# A nanobody against a Paenibacillus thiamine phosphate synthase/TenI domain

A lysine on a surface loop is the most distinctive residue of this site, offering a binder a positive tip, a long aliphatic stem and an accessible backbone. It belongs to the target, a thiamine phosphate synthase/TenI domain-containing protein from Paenibacillus, and the binder is a 125-residue nanobody. All structures and outcomes here are computed by a structural model, so they are plausible but untested by experiment.

Target sequence: MKPEFELELHVISPSSSPSDWIPIFSTLWPYTTAVHIRDKISNVKEIEQFINTLILHHIPVSKIGLNRQEDLVYEYEPAILQIGMKELYQIESLKSSMTRRGITKTRIGVSVHSLQEAKQAEHLGADFLLYGHIYPSSSKPGAAPRGVVSLQRVCMEVHIPVIAIGGIKPTDIDELVNAGASGIAVISGVMNAADPLGAVQEYHQALCRYGPIK

Starting nanobody: QVQLVESGGGLVQAGGSLRLACIASGRTDIIETMAWFRQAPGKEREFVAAIDVAYGFPYYGESVKGRFTISRDNAKNTVYLQMNRLKPEDTAVYFCAAFDDDADNITRPSEVNFWGQGTQVTVSS

Both chains are numbered sequentially, without an antibody numbering scheme. The lysine is target Lys40, which initially shares a salt-bridge partner with neighboring Arg38: binder Glu32, in CDR1. CDR2 presents aromatic rings to the target loop at Pro14–Ser16 and the helix bearing Ser188, while an acidic CDR3 meets Arg68, Lys86 and His113. Each design is compared with the parent, the best design up to that point. Swapped residues are always the binder's.

## The Ser188 helix and the Lys40 loop

The first design has proline in place of Tyr55 in CDR2 and glutamate in place of Ile106 in CDR3, and the predicted effect is negative. In the parent, Tyr55 rests against target Pro14, Ser188 and Asn192, while Ile106 lies against Lys40 and Ile41. Both swaps remove a sizeable packing surface, but the model cannot place the variant reliably, and their effects cannot be separated.

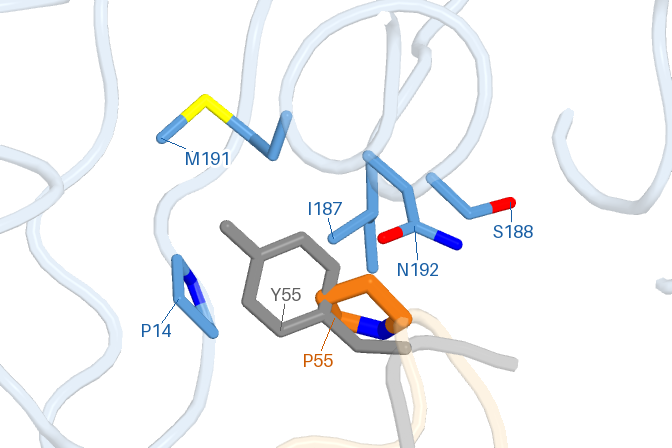
Proline in place of Tyr55 near target Pro14, Ser188 and Asn192, with the old side chain gray, the new one orange and target residues blue. These views use one predicted model apiece and draw its polar contacts as dashes; a bond that most other predictions lack is treated as absent in the text.

With only alanine in place of Ile106, the design is inferior by the score, and its position on the target is uncertain. Isoleucine both packs against target Lys40 and Ile41 and forms a main-chain hydrogen bond with Lys40. Alanine has the same backbone groups, so the likely loss is the branched, nonpolar side chain.

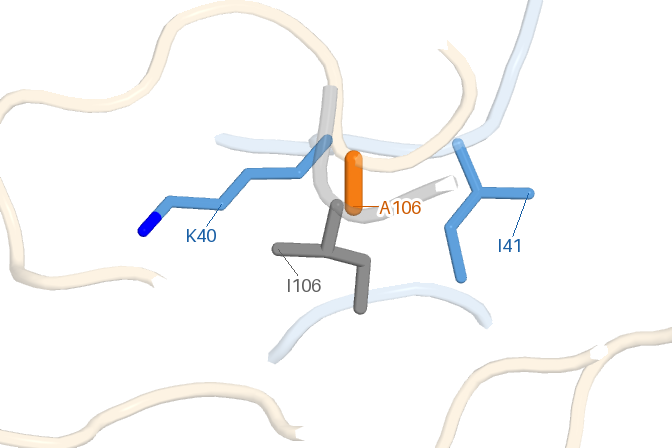
Alanine in place of Ile106, with target Lys40 and Ile41.

Lysine in place of Tyr55, combined with tryptophan in place of Phe57, has a strongly negative predicted effect. The parent's Phe57 leans on target Ser16, with Tyr55 against the helix nearby. The swaps introduce a positive charge and a bulkier ring, but no dependable complex emerges to show whether either is responsible.

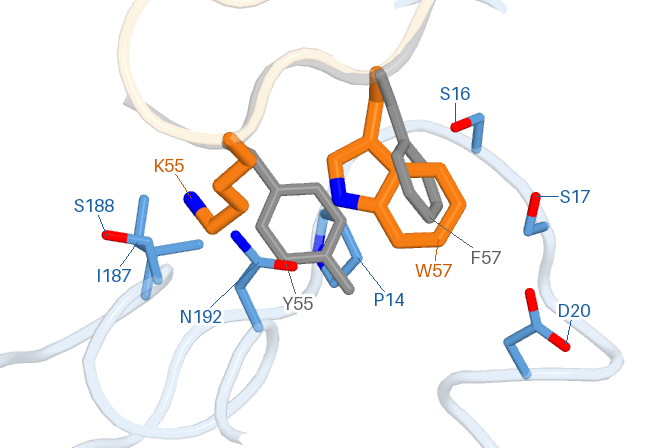
Lysine in place of Tyr55 and tryptophan in place of Phe57, laid onto the earlier design's pose near target Pro14, Ser16 and Ser188.

Histidine in place of Tyr55 and asparagine in place of Phe57 give a design inferior to the parent. Smaller, more polar side chains may cover target Pro14, Ser16 and the helix less well than the original rings, although the binding mode is too uncertain to confirm this.

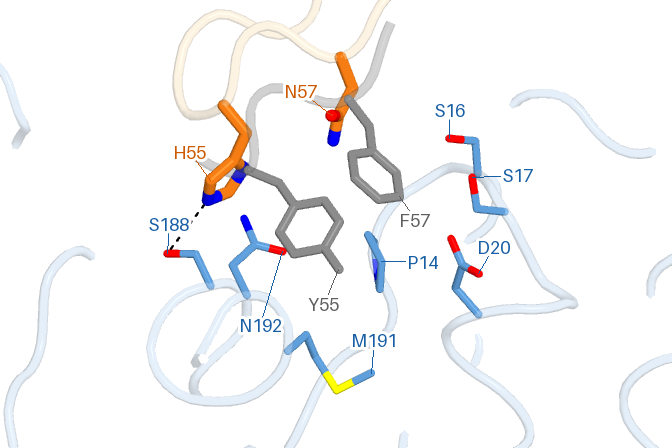
Histidine in place of Tyr55 and asparagine in place of Phe57, near target Pro14, Ser16, Ser188 and Asn192.

For aspartate in place of Glu32 with glutamate in place of Asp101 in CDR3, the predicted effect is negative. In the parent, Glu32 bridges target Arg38 and Lys40, and Asp101 hydrogen-bonds to His113 and, through its backbone, to Arg38. Both swaps preserve charge while altering reach, so carboxylate placement probably matters, but the variant's contacts remain unresolved.

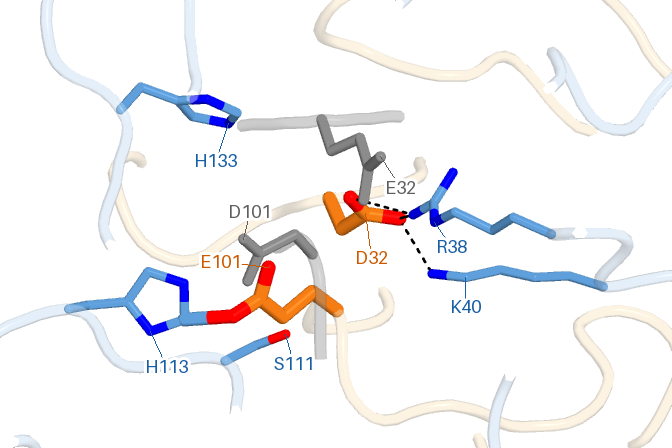
Aspartate in place of Glu32 and glutamate in place of Asp101, with target Arg38, Lys40 and His113.

## Around Arg68 and the CDR2 face

The next design carries glutamate in place of Tyr55, threonine in place of Pro58 and arginine in place of Asp104, and it is far superior by the score. In CDR3, Asp104 merely packed against target Arg68. Arg104 keeps that packing, hydrogen-bonds to the Arg68 backbone and forms salt bridges with Glu70 and Glu87, which plausibly offset the closeness of the two positive charges.

In CDR2, Glu55 trades the tyrosine's broad packing for contact with target Ile187 and hydrogen bonds to the side chain and backbone of Ser188. Binder Phe57 leaves Ser16 for Ile187, Ser188 and Asn192, and Thr58 grazes Ser16 where proline had no steady partner. The Glu32 bridge to target Lys40 and the Asp101 backbone bond to Arg38 are lost. No swap can be credited alone, and all three pass into the new parent.

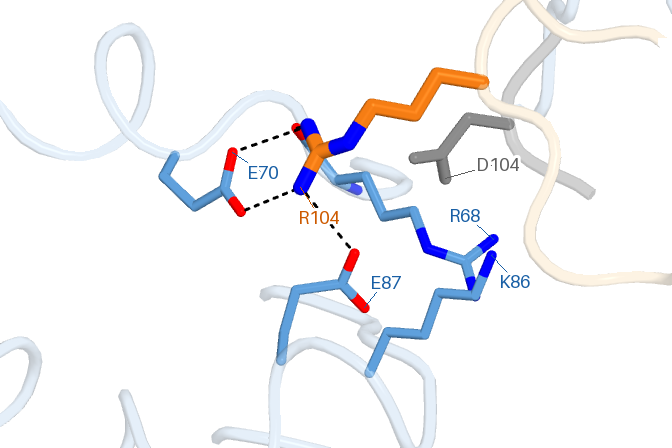
Arginine in place of Asp104, with target Arg68, Glu70, Lys86 and Glu87.

Leucine in place of Ala54 and serine in place of Phe57, both in CDR2, have a negative predicted effect. Leucine packs against target His133, which alanine only brushed. Serine, however, gives up the ring's contacts with Ile187, Ser188 and Asn192 and scarcely reaches Pro14 and Ser16. That lost surface seems the likelier cause, while Lys40 both gains and loses binder partners.

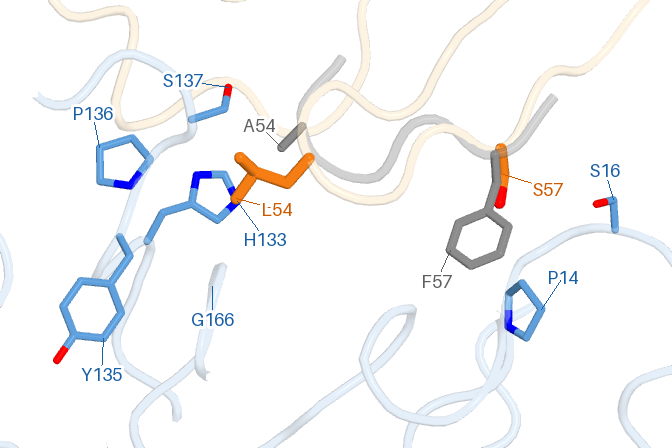
Leucine in place of Ala54 and serine in place of Phe57, near target Pro14, Ser16, His133 and Ser137.

A design with leucine in place of Asp102 and tyrosine in place of Asn105, both in CDR3, is inferior by the score. Leu102 packs along target Arg68 and Gly84–Lys86 and gains a backbone hydrogen bond, but cannot keep the aspartate's salt bridge to Arg68. Tyr105 only skims the Lys40 loop, where asparagine packed and hydrogen-bonded to the Ile41 backbone. Binder Arg104 also loses Glu87. Added bulk appears a poor exchange for these polar interactions.

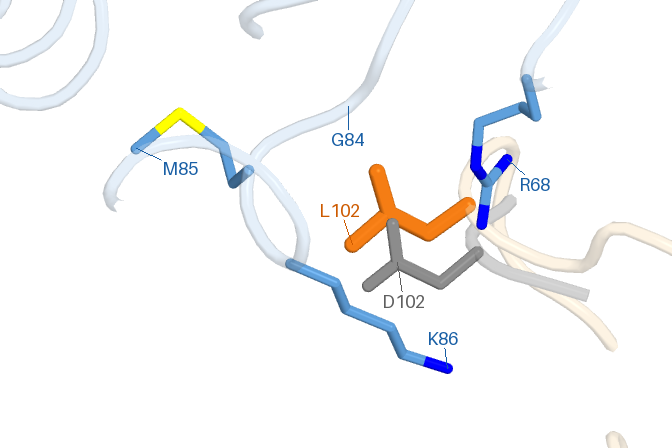
Leucine in place of Asp102, with target Arg68, Gly84, Met85 and Lys86.

The predicted effect of serine in place of Ala103 alone is negative. The alanine's backbone hydrogen-bonds to target Lys40, whereas serine lies against Asn67 and Arg68 in a shifted complex. Despite new bonds to Lys40 and His113 elsewhere, Glu32 loses target Arg38 and CDR2 loses contacts with Ser188. A single hydroxyl in CDR3 can apparently disturb distant parts of the interface.

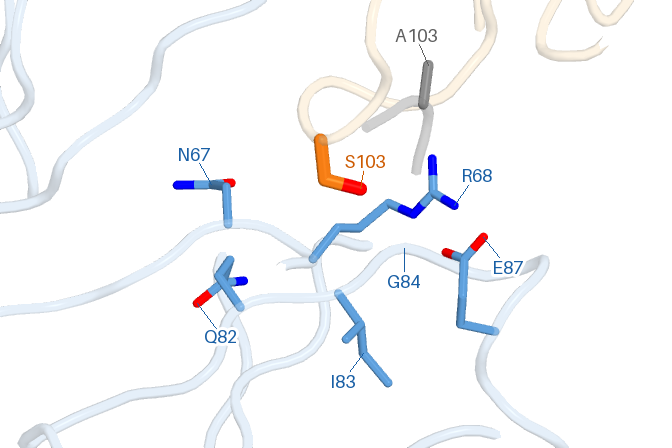
Serine in place of Ala103 near target Asn67 and Arg68, with the old binder laid onto the new pose.

## His113 and His133

With aspartate in place of Ala54 and glutamate in place of Asp101, the predicted effect is positive, and both swaps are carried forward. Where alanine hardly met target His133, Asp54 packs against and hydrogen-bonds to His133 and Ser137, including the serine's backbone. A short carboxylate is a natural acceptor for these donors. Glu101 keeps the hydrogen bond to His113 and the backbone bonds to Lys40 and Arg68, and adds packing on His113. Its presence here suggests that the shortened residue 32 was the earlier liability, though the parents differ.

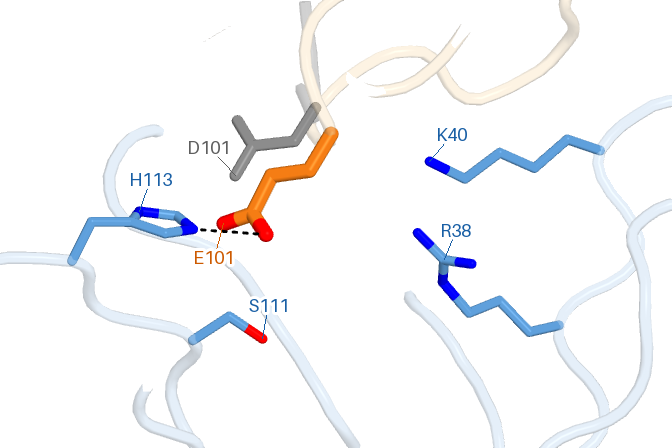
Glutamate in place of Asp101, with target Arg38, Lys40, Ser111 and His113.

Glutamate in place of Asp100 and glutamine in place of Glu101 make the design inferior by the score. Residue 100 loses its faint contact with target Lys86. Gln101 still engages His113 but loses the backbone bonds to Lys40 and Arg68, and CDR2 sheds some packing even as Lys40 finds other partners. An acid at 101 may help seat CDR3 among these basic residues.

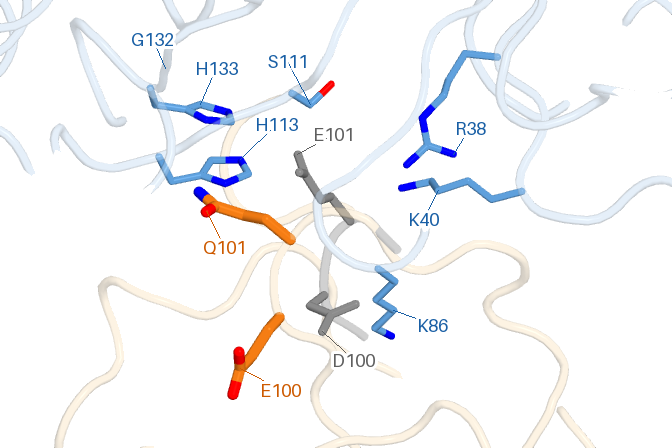
Glutamate in place of Asp100 and glutamine in place of Glu101, near target Arg38, Lys40, Lys86 and His113.

Asparagine in place of Asp54, lysine in place of Tyr59 and asparagine in place of Arg104 together prove far inferior by the score. The parent's residues hold separate regions of the target: Asp54 at His133 and Ser137, Tyr59 at Ser15, Ser16 and Ile41, and Arg104 at Glu70 and Glu87. Neutral Asn104 cannot form salt bridges, but with no trustworthy model of the complex, the loss cannot be apportioned.

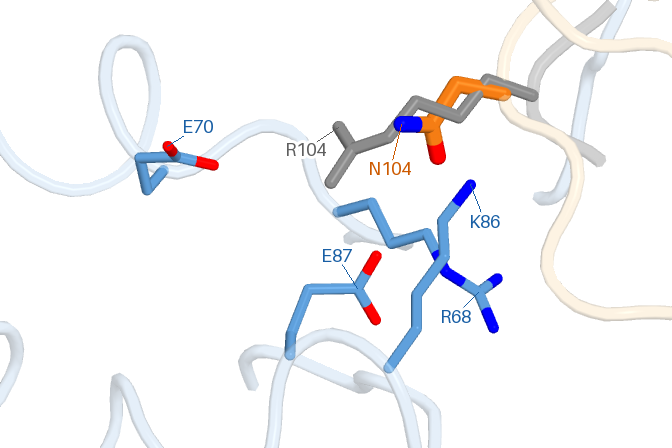
Asparagine in place of Arg104, with target Arg68, Glu70, Lys86 and Glu87.

## The flanks of CDR3 and CDR2

Alanine in place of Pro109 has an essentially neutral predicted effect, and the parent is retained. Neither residue touches the target steadily, and CDR3 does not appear to depend on the proline's rigidity.

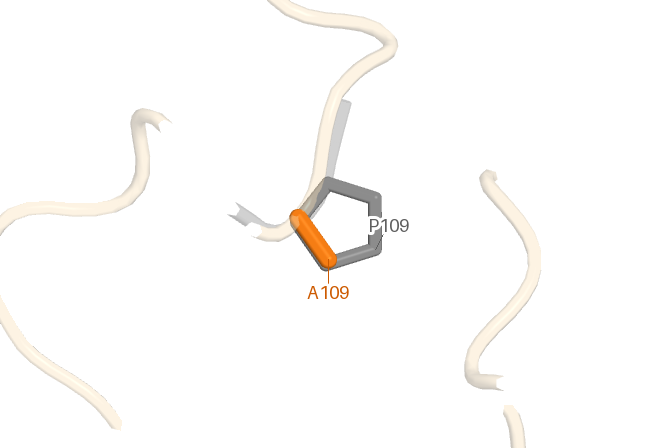
Alanine in place of Pro109, with no target residue close enough to be drawn.

For tyrosine in place of Phe57, aspartate in place of Ala103 and glutamate in place of Ile106, the predicted effect is strongly negative. Each gains a polar partner on the target: Tyr57 hydrogen-bonds to Asn192, Asp103 bridges to Lys86, and Glu106 bridges to Lys40. Yet they respectively give up packing on Met191, the backbone bond to Lys40 and packing on Ile41. The binder also shifts, separating Glu32 from target Arg38. The new salt bridges seem insufficient to make up for the altered fit.

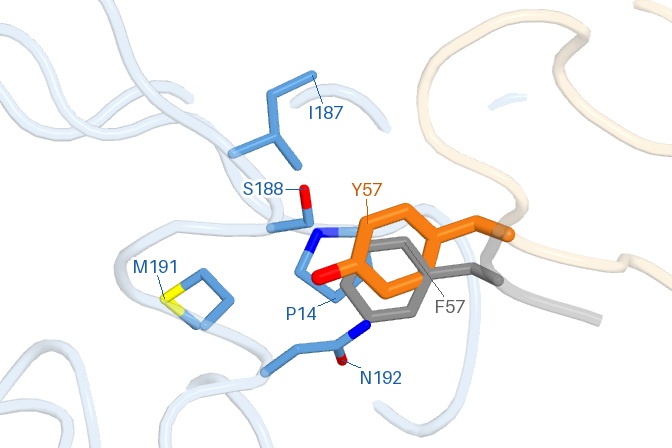
Tyrosine in place of Phe57, with target Pro14, Ile187, Ser188, Met191 and Asn192.

Histidine in place of Asp54 with proline in place of Ala103 is inferior by the score. His54 packs against target His133 without the aspartate's hydrogen bonds, and the backbone of Pro103 bonds to Arg68 instead of Lys40. As with the other replacements of Ala103, the binder moves, Glu32 loses target Arg38 and Glu55 loosens its hold on Ser188.

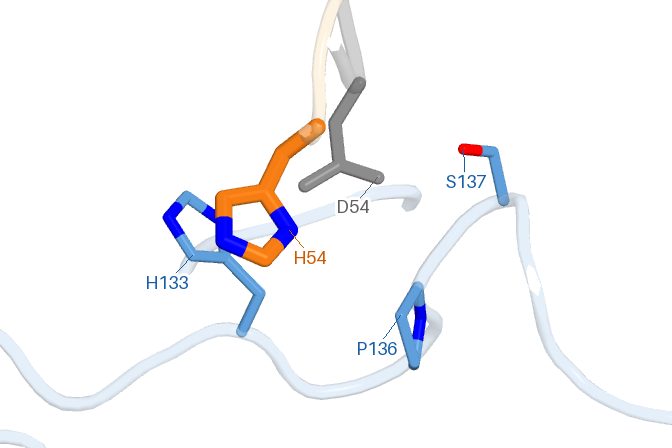
Histidine in place of Asp54, with target His133, Pro136 and Ser137.

With histidine in place of Tyr59 as its only swap, the design is superior by the score and becomes the parent. The smaller ring keeps the packing on target Ser16 and Ile41 but releases Ser15. Elsewhere, Thr58 gains a backbone hydrogen bond to Ser16, Glu32 regains its bridge to Lys40, and Asp100 forms one with Lys86. Asp54 and Asn105 lose their bonds to the target backbone at Ser137 and Ile41. The benefit is probably indirect, with the compact ring letting neighboring loops settle.

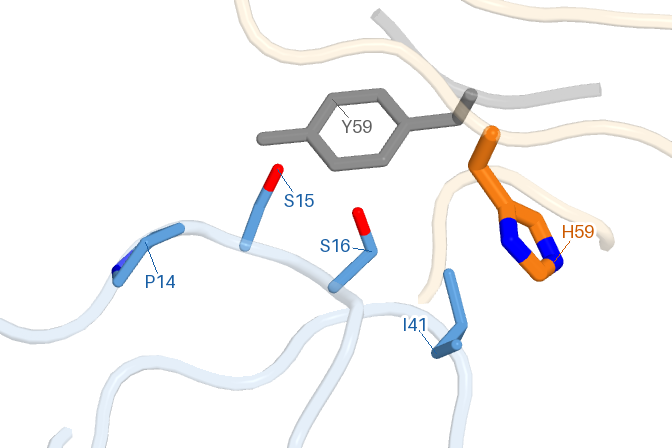
Histidine in place of Tyr59, with target Pro14, Ser15, Ser16 and Ile41.

## What the target asks of a binder

The best design carries Asp54, Glu55, Thr58, His59, Glu101 and Arg104. It is far superior to the starting nanobody by the score, and its interface is predicted with confidence.

Final nanobody: QVQLVESGGGLVQAGGSLRLACIASGRTDIIETMAWFRQAPGKEREFVAAIDVDEGFTHYGESVKGRFTISRDNAKNTVYLQMNRLKPEDTAVYFCAAFDEDARNITRPSEVNFWGQGTQVTVSS

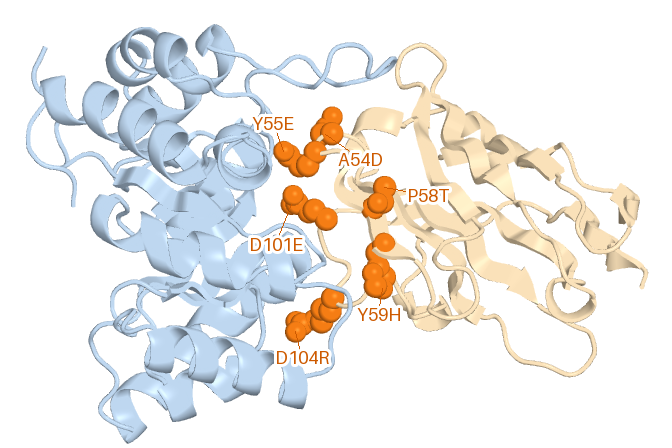
The whole final complex, with the target pale blue, the binder pale orange and side chains that differ from the start shown as orange spheres.

The predictions favor charges matched to local partners. Binder Glu32 serves target Arg38 and Lys40, Glu101 meets His113, and Asp100 and Asp102 face Lys86, with Asp102 also bridging to Arg68. Position 104 appears to want a long positive side chain that reaches Glu70 and Glu87. In CDR2, Asp54 suits target His133, Ser137 and Lys140, and Glu55 suits Ser188. Most of these preferences are inferred from combined swaps.

The modelled interface also favors phenylalanine at 57 against target Pro14, Met191 and Asn192. Single swaps give the clearest evidence: histidine over tyrosine at 59, alanine over serine at 103, and isoleucine over alanine at 106, where the binder covers target Lys40 and Ile41. The predictions argue against shrinking the side chains at 57 or 106, neutralizing the paired charges, enlarging Ala103, or adding salt bridges at the cost of the packing and backbone bonds along the Lys40 loop.